Engineer: What is the target, and where does the binder sit?

Analyst: The target is a 2Fe-2S iron-sulfur cluster binding domain-containing protein from Heliobacteriaceae. The binder, an antibody Fv, covers an acidic helical stretch and the neighbouring strands and loops. All structures and binding changes here are computed, not measured.

Engineer: The target sequence is: MIPVTFVTHDGEISVQAAEGTTLLEAGLKNGVDIEYSCKDGRCGVCQVTVLEGEENLSEPDIDEVDELFDRIDDGVRLACKAVILGPVKIRVR

The starting binder is: VH: EVQLVESGGGLVKPGGSLRLSCAASGFPLSGSVIHWVRQTPEKRLEWVATIFMRINEMYFPDSVKGRFTISRDNAKNSLYLQMNSLRAEDTAVYYCARTKFRITLSGNQVSNVWGQGTTVTVSS VL: DIVMTQTPLSLSVTPGQPASISCKSSQRLEGFNGKYYLNWYLQKPGQSPQLLIYYASNRFSGVPDRFSGSGSGTDFTLKISRVEAEDVGVYYCMQRLERPLTFGGGTKVEIK

Predicted starting complex, target first:
Amino acid sequence: MIPVTFVTHDGEISVQAAEGTTLLEAGLKNGVDIEYSCKDGRCGVCQVTVLEGEENLSEPDIDEVDELFDRIDDGVRLACKAVILGPVKIRVR
Amino acid sequence: EVQLVESGGGLVKPGGSLRLSCAASGFPLSGSVIHWVRQTPEKRLEWVATIFMRINEMYFPDSVKGRFTISRDNAKNSLYLQMNSLRAEDTAVYYCARTKFRITLSGNQVSNVWGQGTTVTVSS
Amino acid sequence: DIVMTQTPLSLSVTPGQPASISCKSSQRLEGFNGKYYLNWYLQKPGQSPQLLIYYASNRFSGVPDRFSGSGSGTDFTLKISRVEAEDVGVYYCMQRLERPLTFGGGTKVEIK
């Protein structure tokens, strides 16, 4: 189990997630209010910002880069595409 | 010293081809996001290409899509903009630029490095 | 495509006086993270463009505090509180919210 921290307007929510779980799956399972629609990276609704531990997420794939383009460079990821490989801290909207 | 240097510009007839080079020093290109931006004789700035070097994905605006491509030589820490089927409106100074706009809890990692530019003239 | 419109086209400024440049976008420039994806660049004579302001209001490292950016939504402003001789050149706004990346037409600043 991997520690993941979600930073929301109301504070931080710390959860434990299995390796290989997406940020969206981990967040929704633990009551974090992450917006989503398509769950496959095409709509861009599930954007989050990586505050710490970017090296502990899967590399962006082509669908994610297509959607985010230059925002990848800001540390923005799609929660439905980003796979948890280690500890990470994420800002939700 | 972080630096980008463009080369390979010149005079070419419409329909011709040129290959521009962007050589980096002081940092590896292989993990970077590199943009190509051109400046027309009227001094307008236009985006013409982006490569995400880590995943080898390239993006182009409709005005050059299908005519321009990017290739790389990691051993020379360089990338190349291949320009085919050139038109008069492709006349410009071509810049390569490396950007980063990362803001974290511990601080900002913001960089913006442009080369000096290389001039391409497409004329009969 | 997001159209970026700069005004004025040129400014002739007495040294030490303020200058103000407007940039308007055809679409709102805020991302889901609440940031405005607008940059300002200065191109001095004979040089390549250089970054002044990112995210509408953040000064890039080494940029004097006489430069300030402001604005939200579709309306953005770059201000120079006291223009100096080294500030001469062409100023561009640019949006990086979505592709294609697009620039304003430029504002030439001269000393009179």

Analyst: H: and L: mark the binder's heavy and light chains, and target residues have no prefix. Numbering runs sequentially along each chain, without an antibody scheme.

Engineer: Does H:Tyr59Ile push affinity up or down?

Analyst: Neither, by prediction, so the start remains the running best. In CDR-H2, the tyrosine lies against Val65, Asp66 and Phe69 and hydrogen-bonds to Asp66's side chain and backbone. Isoleucine retains only the Val65 and Phe69 contacts, suggesting that nonpolar packing matters more here than those bonds.

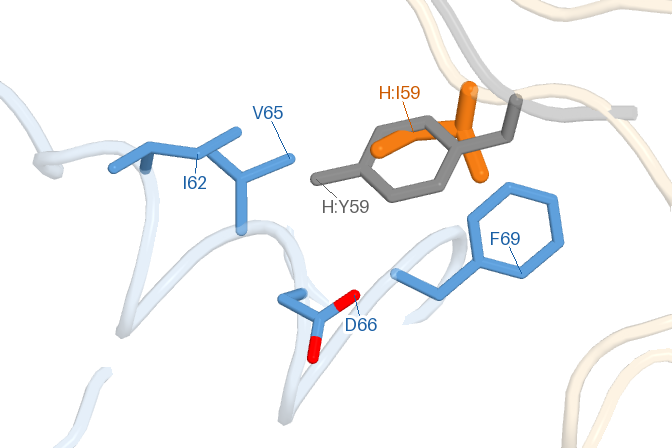
H:Tyr59Ile near Val65, Asp66 and Phe69, with the old side chain gray, the new one orange and target residues blue. In every panel, a dashed line is a polar contact in that particular model; only those that persist from model to model count as bonds in the text.

Engineer: Which direction does binding move with H:Arg102Asn?

Analyst: Downward, in the prediction. This CDR-H3 arginine forms a salt bridge with Glu54, hydrogen-bonds to the Val50 backbone and rests on Asp74 and Gly75. Asparagine hydrogen-bonds to Glu54 and adds a backbone bond with Asp73, but loses Val50 and Gly75. A short, neutral side chain apparently cannot replace arginine's reach and charge.

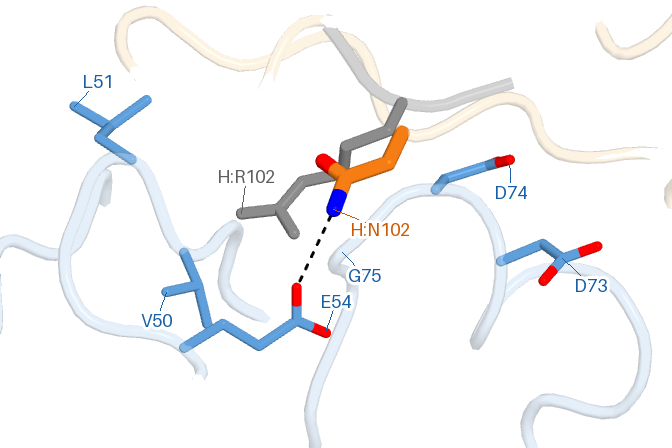
H:Arg102Asn with target Val50, Glu54, Asp73 and Asp74.

Engineer: What does L:Tyr37Val do to affinity?

Analyst: It reduces predicted affinity. The CDR-L1 tyrosine touches Arg71 and Asp74 and hydrogen-bonds to the latter. Valine keeps only Arg71, and contacts around Asp70 shift. Losing the reach to Asp74 plausibly contributes.

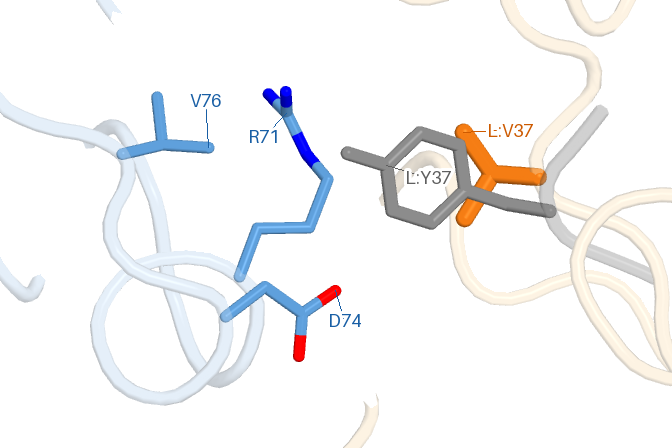
L:Tyr37Val with target Arg71, Asp74 and Val76.

Engineer: Categorise L:Arg99Tyr: affinity-enhancing, reducing or neutral.

Analyst: Strongly affinity-reducing, as modelled. The CDR-L3 arginine hydrogen-bonds to the Asp66 backbone and leans on Phe69. The variant cannot be placed reliably, so there are no new contacts to explain the size of the drop.

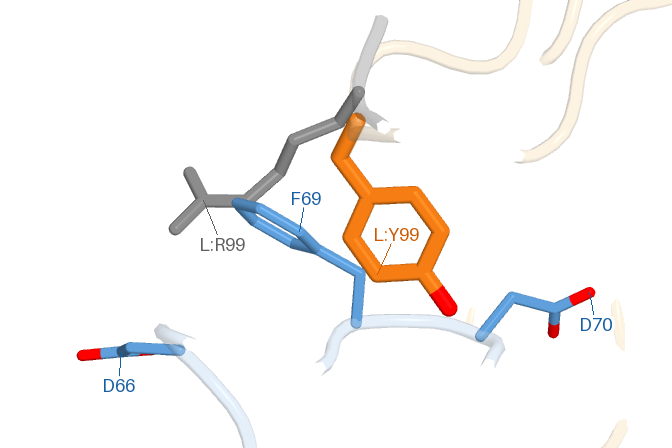
L:Arg99Tyr with target Asp66, Phe69 and Asp70.

Engineer: Is the H:Arg102Phe variant worth pursuing for binding?

Analyst: No, it is expected to bind worse. The ring lies against Glu54, Asp74 and Gly75, and the backbone bonds with Asp73, but the salt bridge and Val50 bond disappear. Bulk seems a poor substitute for those polar interactions.

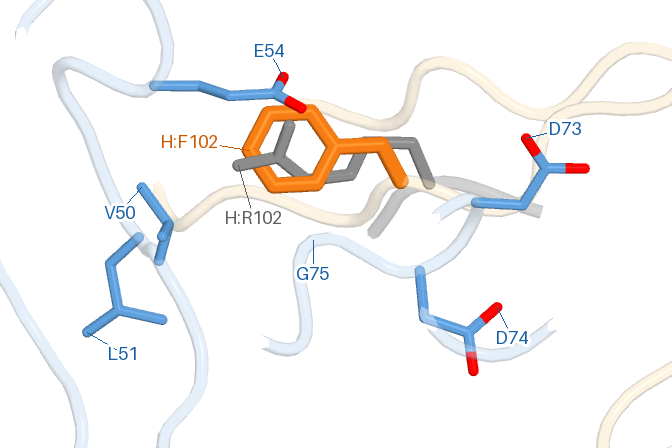
H:Arg102Phe with target Val50, Glu54, Asp74 and Gly75.

Engineer: Is L:Phe60Glu a gain-of-affinity mutation?

Analyst: No, computed affinity falls. Neither residue at this CDR-L2 position contacts the target consistently, so contacts do not explain it. Extra negative charge may be unwelcome against an acidic site, but that is conjecture.

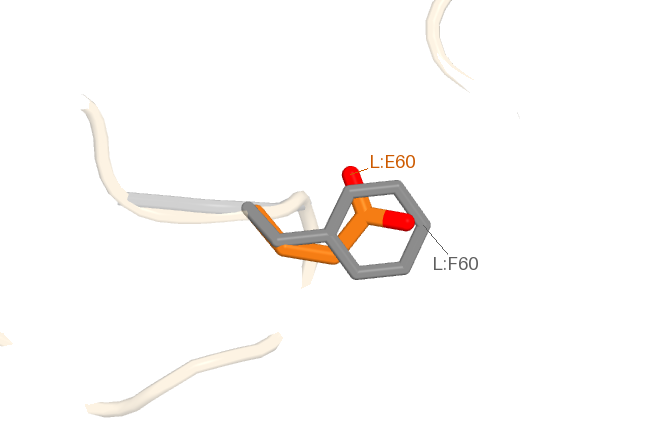
L:Phe60Glu, with no target residue close enough to draw.

Engineer: Does L:Tyr37Met send affinity up or down?

Analyst: Down, the prediction says. Like valine, methionine keeps Arg71 but loses both the packing and the hydrogen bond with Asp74. A longer nonpolar chain is apparently insufficient, which points to tyrosine's ring, its hydroxyl or both.

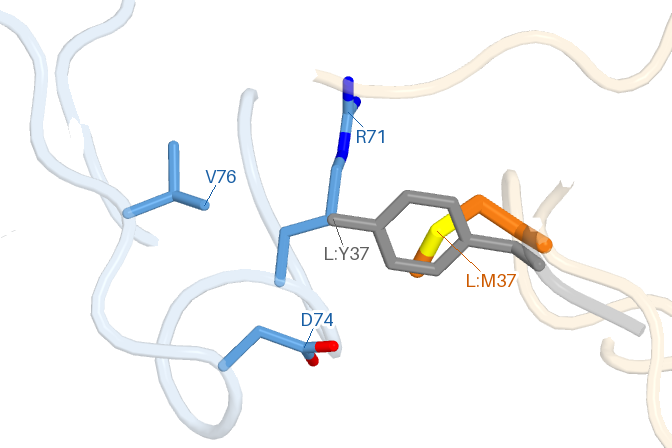
L:Tyr37Met with target Arg71, Asp74 and Val76.

Engineer: Which way does binding go with H:Arg102Val?

Analyst: Predicted binding goes down. Valine holds none of arginine's contacts, and L:Tyr37 also loses its bond to Asp74. Asparagine, phenylalanine and valine all forfeit the Glu54 salt bridge and Val50 bond, making that the likely shared cause.

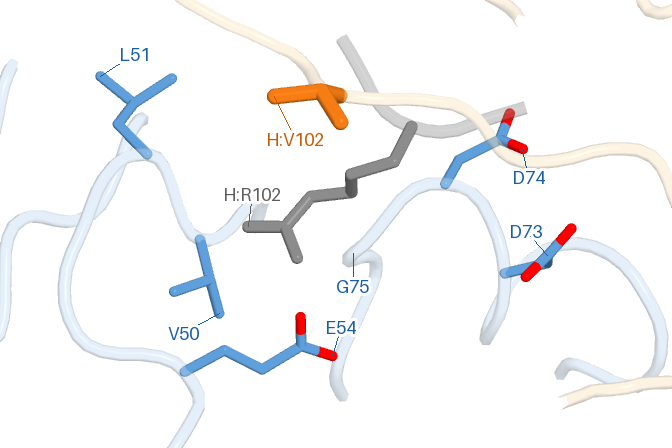
H:Arg102Val with target Val50, Glu54, Asp74 and Gly75.

Engineer: How does H:Leu105Ala affect affinity?

Analyst: It raises predicted affinity, and this variant becomes the running best. The CDR-H3 leucine touches Leu51, Glu52 and Lys89, while alanine touches only Glu52. Lost contacts do not explain a gain, though a bulky hydrophobic group may sit poorly between charged residues that prefer water.

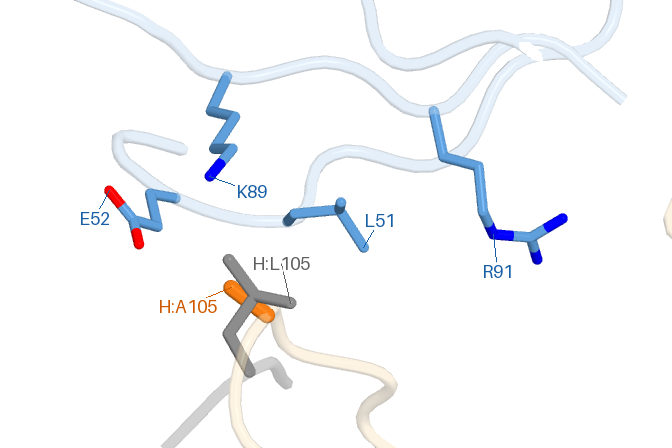
H:Leu105Ala with target Leu51, Glu52 and Lys89.

Engineer: On that background, is L:Phe32Tyr enhancing, reducing or neutral?

Analyst: Affinity-reducing, by computation. In the running best, this CDR-L1 ring rests on Gly44, Val45 and Gln47. Tyrosine keeps these and adds a hydrogen bond from its backbone to Arg93, so the contacts leave the loss unexplained. Perhaps the hydroxyl is costly to accommodate.

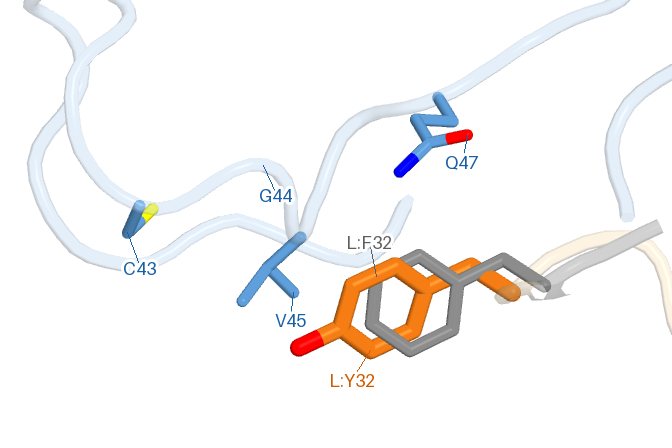
L:Phe32Tyr with target Gly44, Val45 and Gln47.

Engineer: Is H:Ile103Glu worth pursuing?

Analyst: Yes, it is predicted to bind better, and it joins H:Leu105Ala in the running best. The CDR-H3 isoleucine touches Thr49 and shares a backbone hydrogen bond with Asp74. Glutamate gives up that bond, keeps Thr49, reaches Leu51 and forms a salt bridge with Arg91. That charge pairing probably drives the gain, although L:Phe32 also picks up Val48 and Val76. The gain comes despite positively charged L:Lys35 now lying near Arg91.

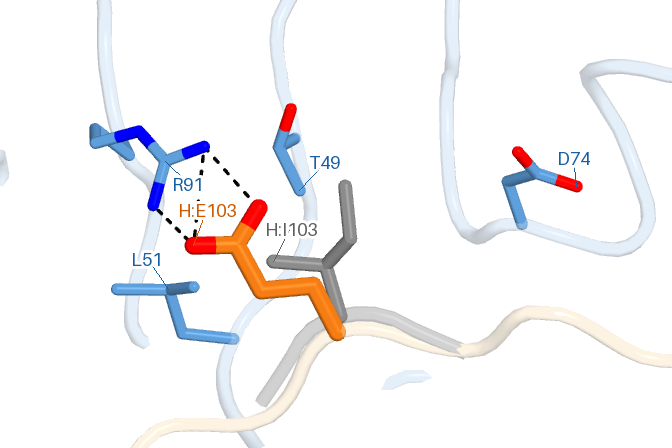
H:Ile103Glu with target Thr49, Leu51, Asp74 and Arg91.

Engineer: Does L:Asn33Asp bring a gain in affinity?

Analyst: No, modelled affinity is about unchanged, so the running best stands. The CDR-L1 asparagine only grazes Arg91, and aspartate settles against Gln47. It forms no salt bridge, which may be why this added charge brings no benefit.

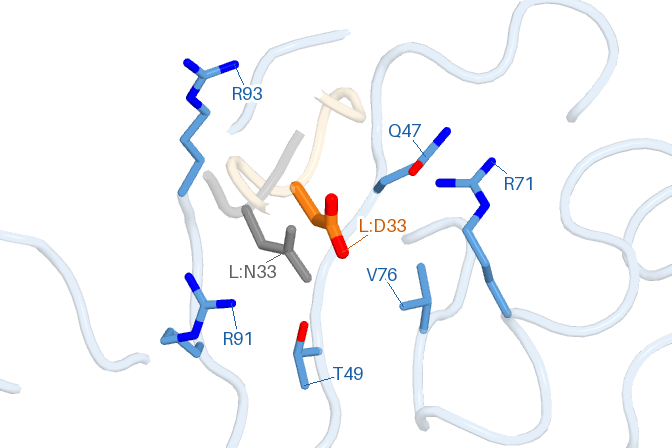
L:Asn33Asp with target Gln47, Arg91 and Arg93.

Engineer: Does L:Arg99Ala move affinity up or down?

Analyst: Down, as predicted against the running best. Alanine still touches Phe69 but loses the hydrogen bond to the Asp66 backbone. Since tyrosine also fares poorly, this position seems to favor a long, flexible, positive donor beside the acidic helix.

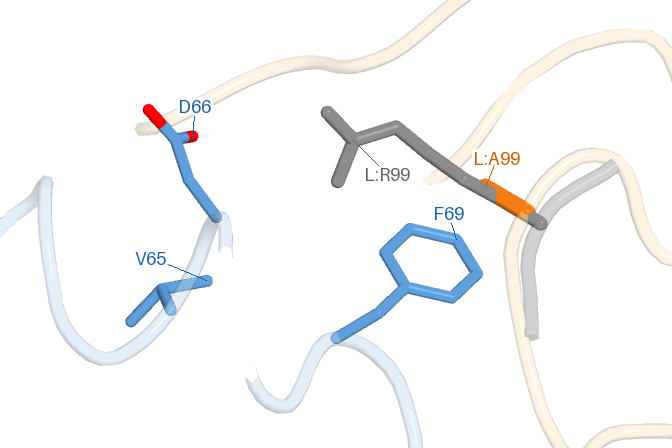
L:Arg99Ala with target Val65, Asp66 and Phe69.

Engineer: Where does binding go with L:Phe32Ser?

Analyst: Sharply downward, in the model. Phenylalanine now sits against Gln47, Val48, Val76 and Arg93. Serine contacts only Gln47, and its new hydrogen bond there apparently cannot repay the loss of broad ring packing. Together with the tyrosine result, this suggests a preference for a large, fully nonpolar side chain.

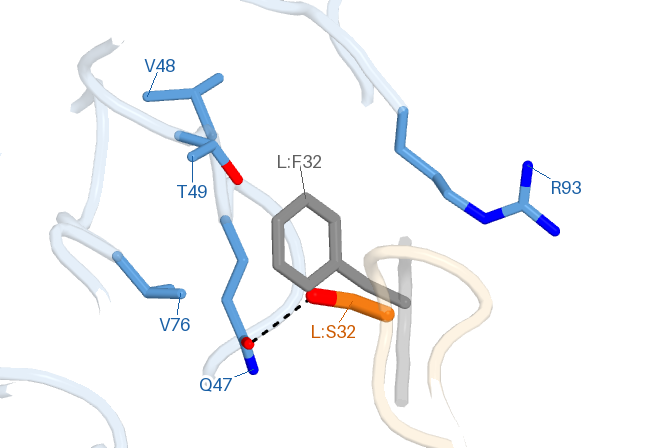
L:Phe32Ser with target Gln47, Val48, Val76 and Arg93.

Engineer: What does H:Ser32Tyr do to affinity?

Analyst: It lowers predicted affinity. Neither residue at this CDR-H1 position keeps a stable target contact. Neighbouring H:Val33 loses Asp73, while H:Lys100 and L:Arg96 gain hydrogen bonds to Asp73 and Asp70, respectively. These mixed changes give no clear explanation, though the larger ring may disturb the loop.

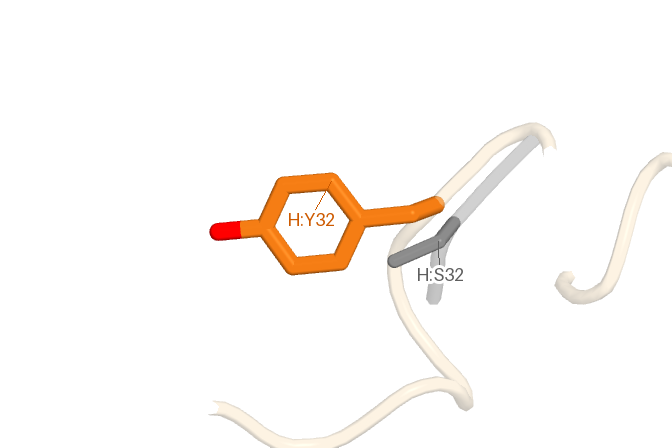
H:Ser32Tyr, with no target residue close enough to draw.

Engineer: Which design is best overall?

Analyst: The one carrying H:Ile103Glu and H:Leu105Ala. It is predicted to bind far better than the start, with moderate confidence in the modelled interface. Its sequence is: VH: EVQLVESGGGLVKPGGSLRLSCAASGFPLSGSVIHWVRQTPEKRLEWVATIFMRINEMYFPDSVKGRFTISRDNAKNSLYLQMNSLRAEDTAVYYCARTKFRETASGNQVSNVWGQGTTVTVSS VL: DIVMTQTPLSLSVTPGQPASISCKSSQRLEGFNGKYYLNWYLQKPGQSPQLLIYYASNRFSGVPDRFSGSGSGTDFTLKISRVEAEDVGVYYCMQRLERPLTFGGGTKVEIK

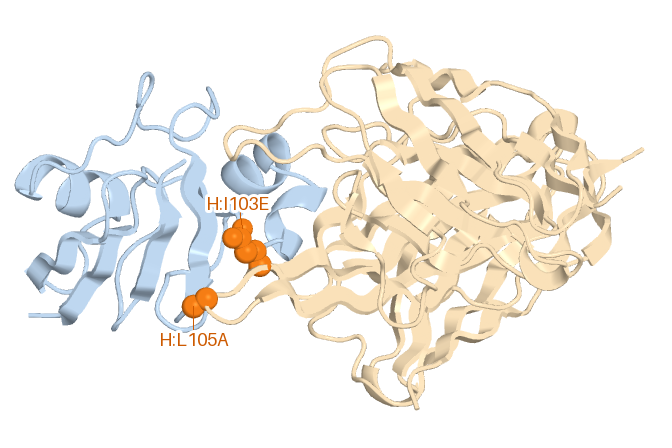
The final complex, with the target pale blue, the binder pale orange and the side chains of H:Glu103 and H:Ala105 as orange spheres.

Engineer: What does this target want from a binder?

Analyst: The predictions favor charges placed against specific partners: H:Arg102 reaching Glu54 and the Val50 backbone, H:Glu103 pairing with Arg91, and L:Arg99 bonding to the Asp66 backbone. They favor a small residue at H:105, phenylalanine at L:32 and tyrosine at L:37, although that tyrosine's Asp74 bond is absent from the final model. H:59 accepts tyrosine or isoleucine against Val65 and Phe69.

H:Trp47, H:Phe52 and L:Leu101 also gather around Phe69, and L:Arg96 pairs with Asp70 and Asp74, but no variant tests their importance.

The predictions argue against replacing the arginines at H:102 and L:99, trading the L:37 ring for an aliphatic chain, and shrinking or hydroxylating L:Phe32. They also caution against treating positions without target contacts, such as H:32 and L:60, as free to change.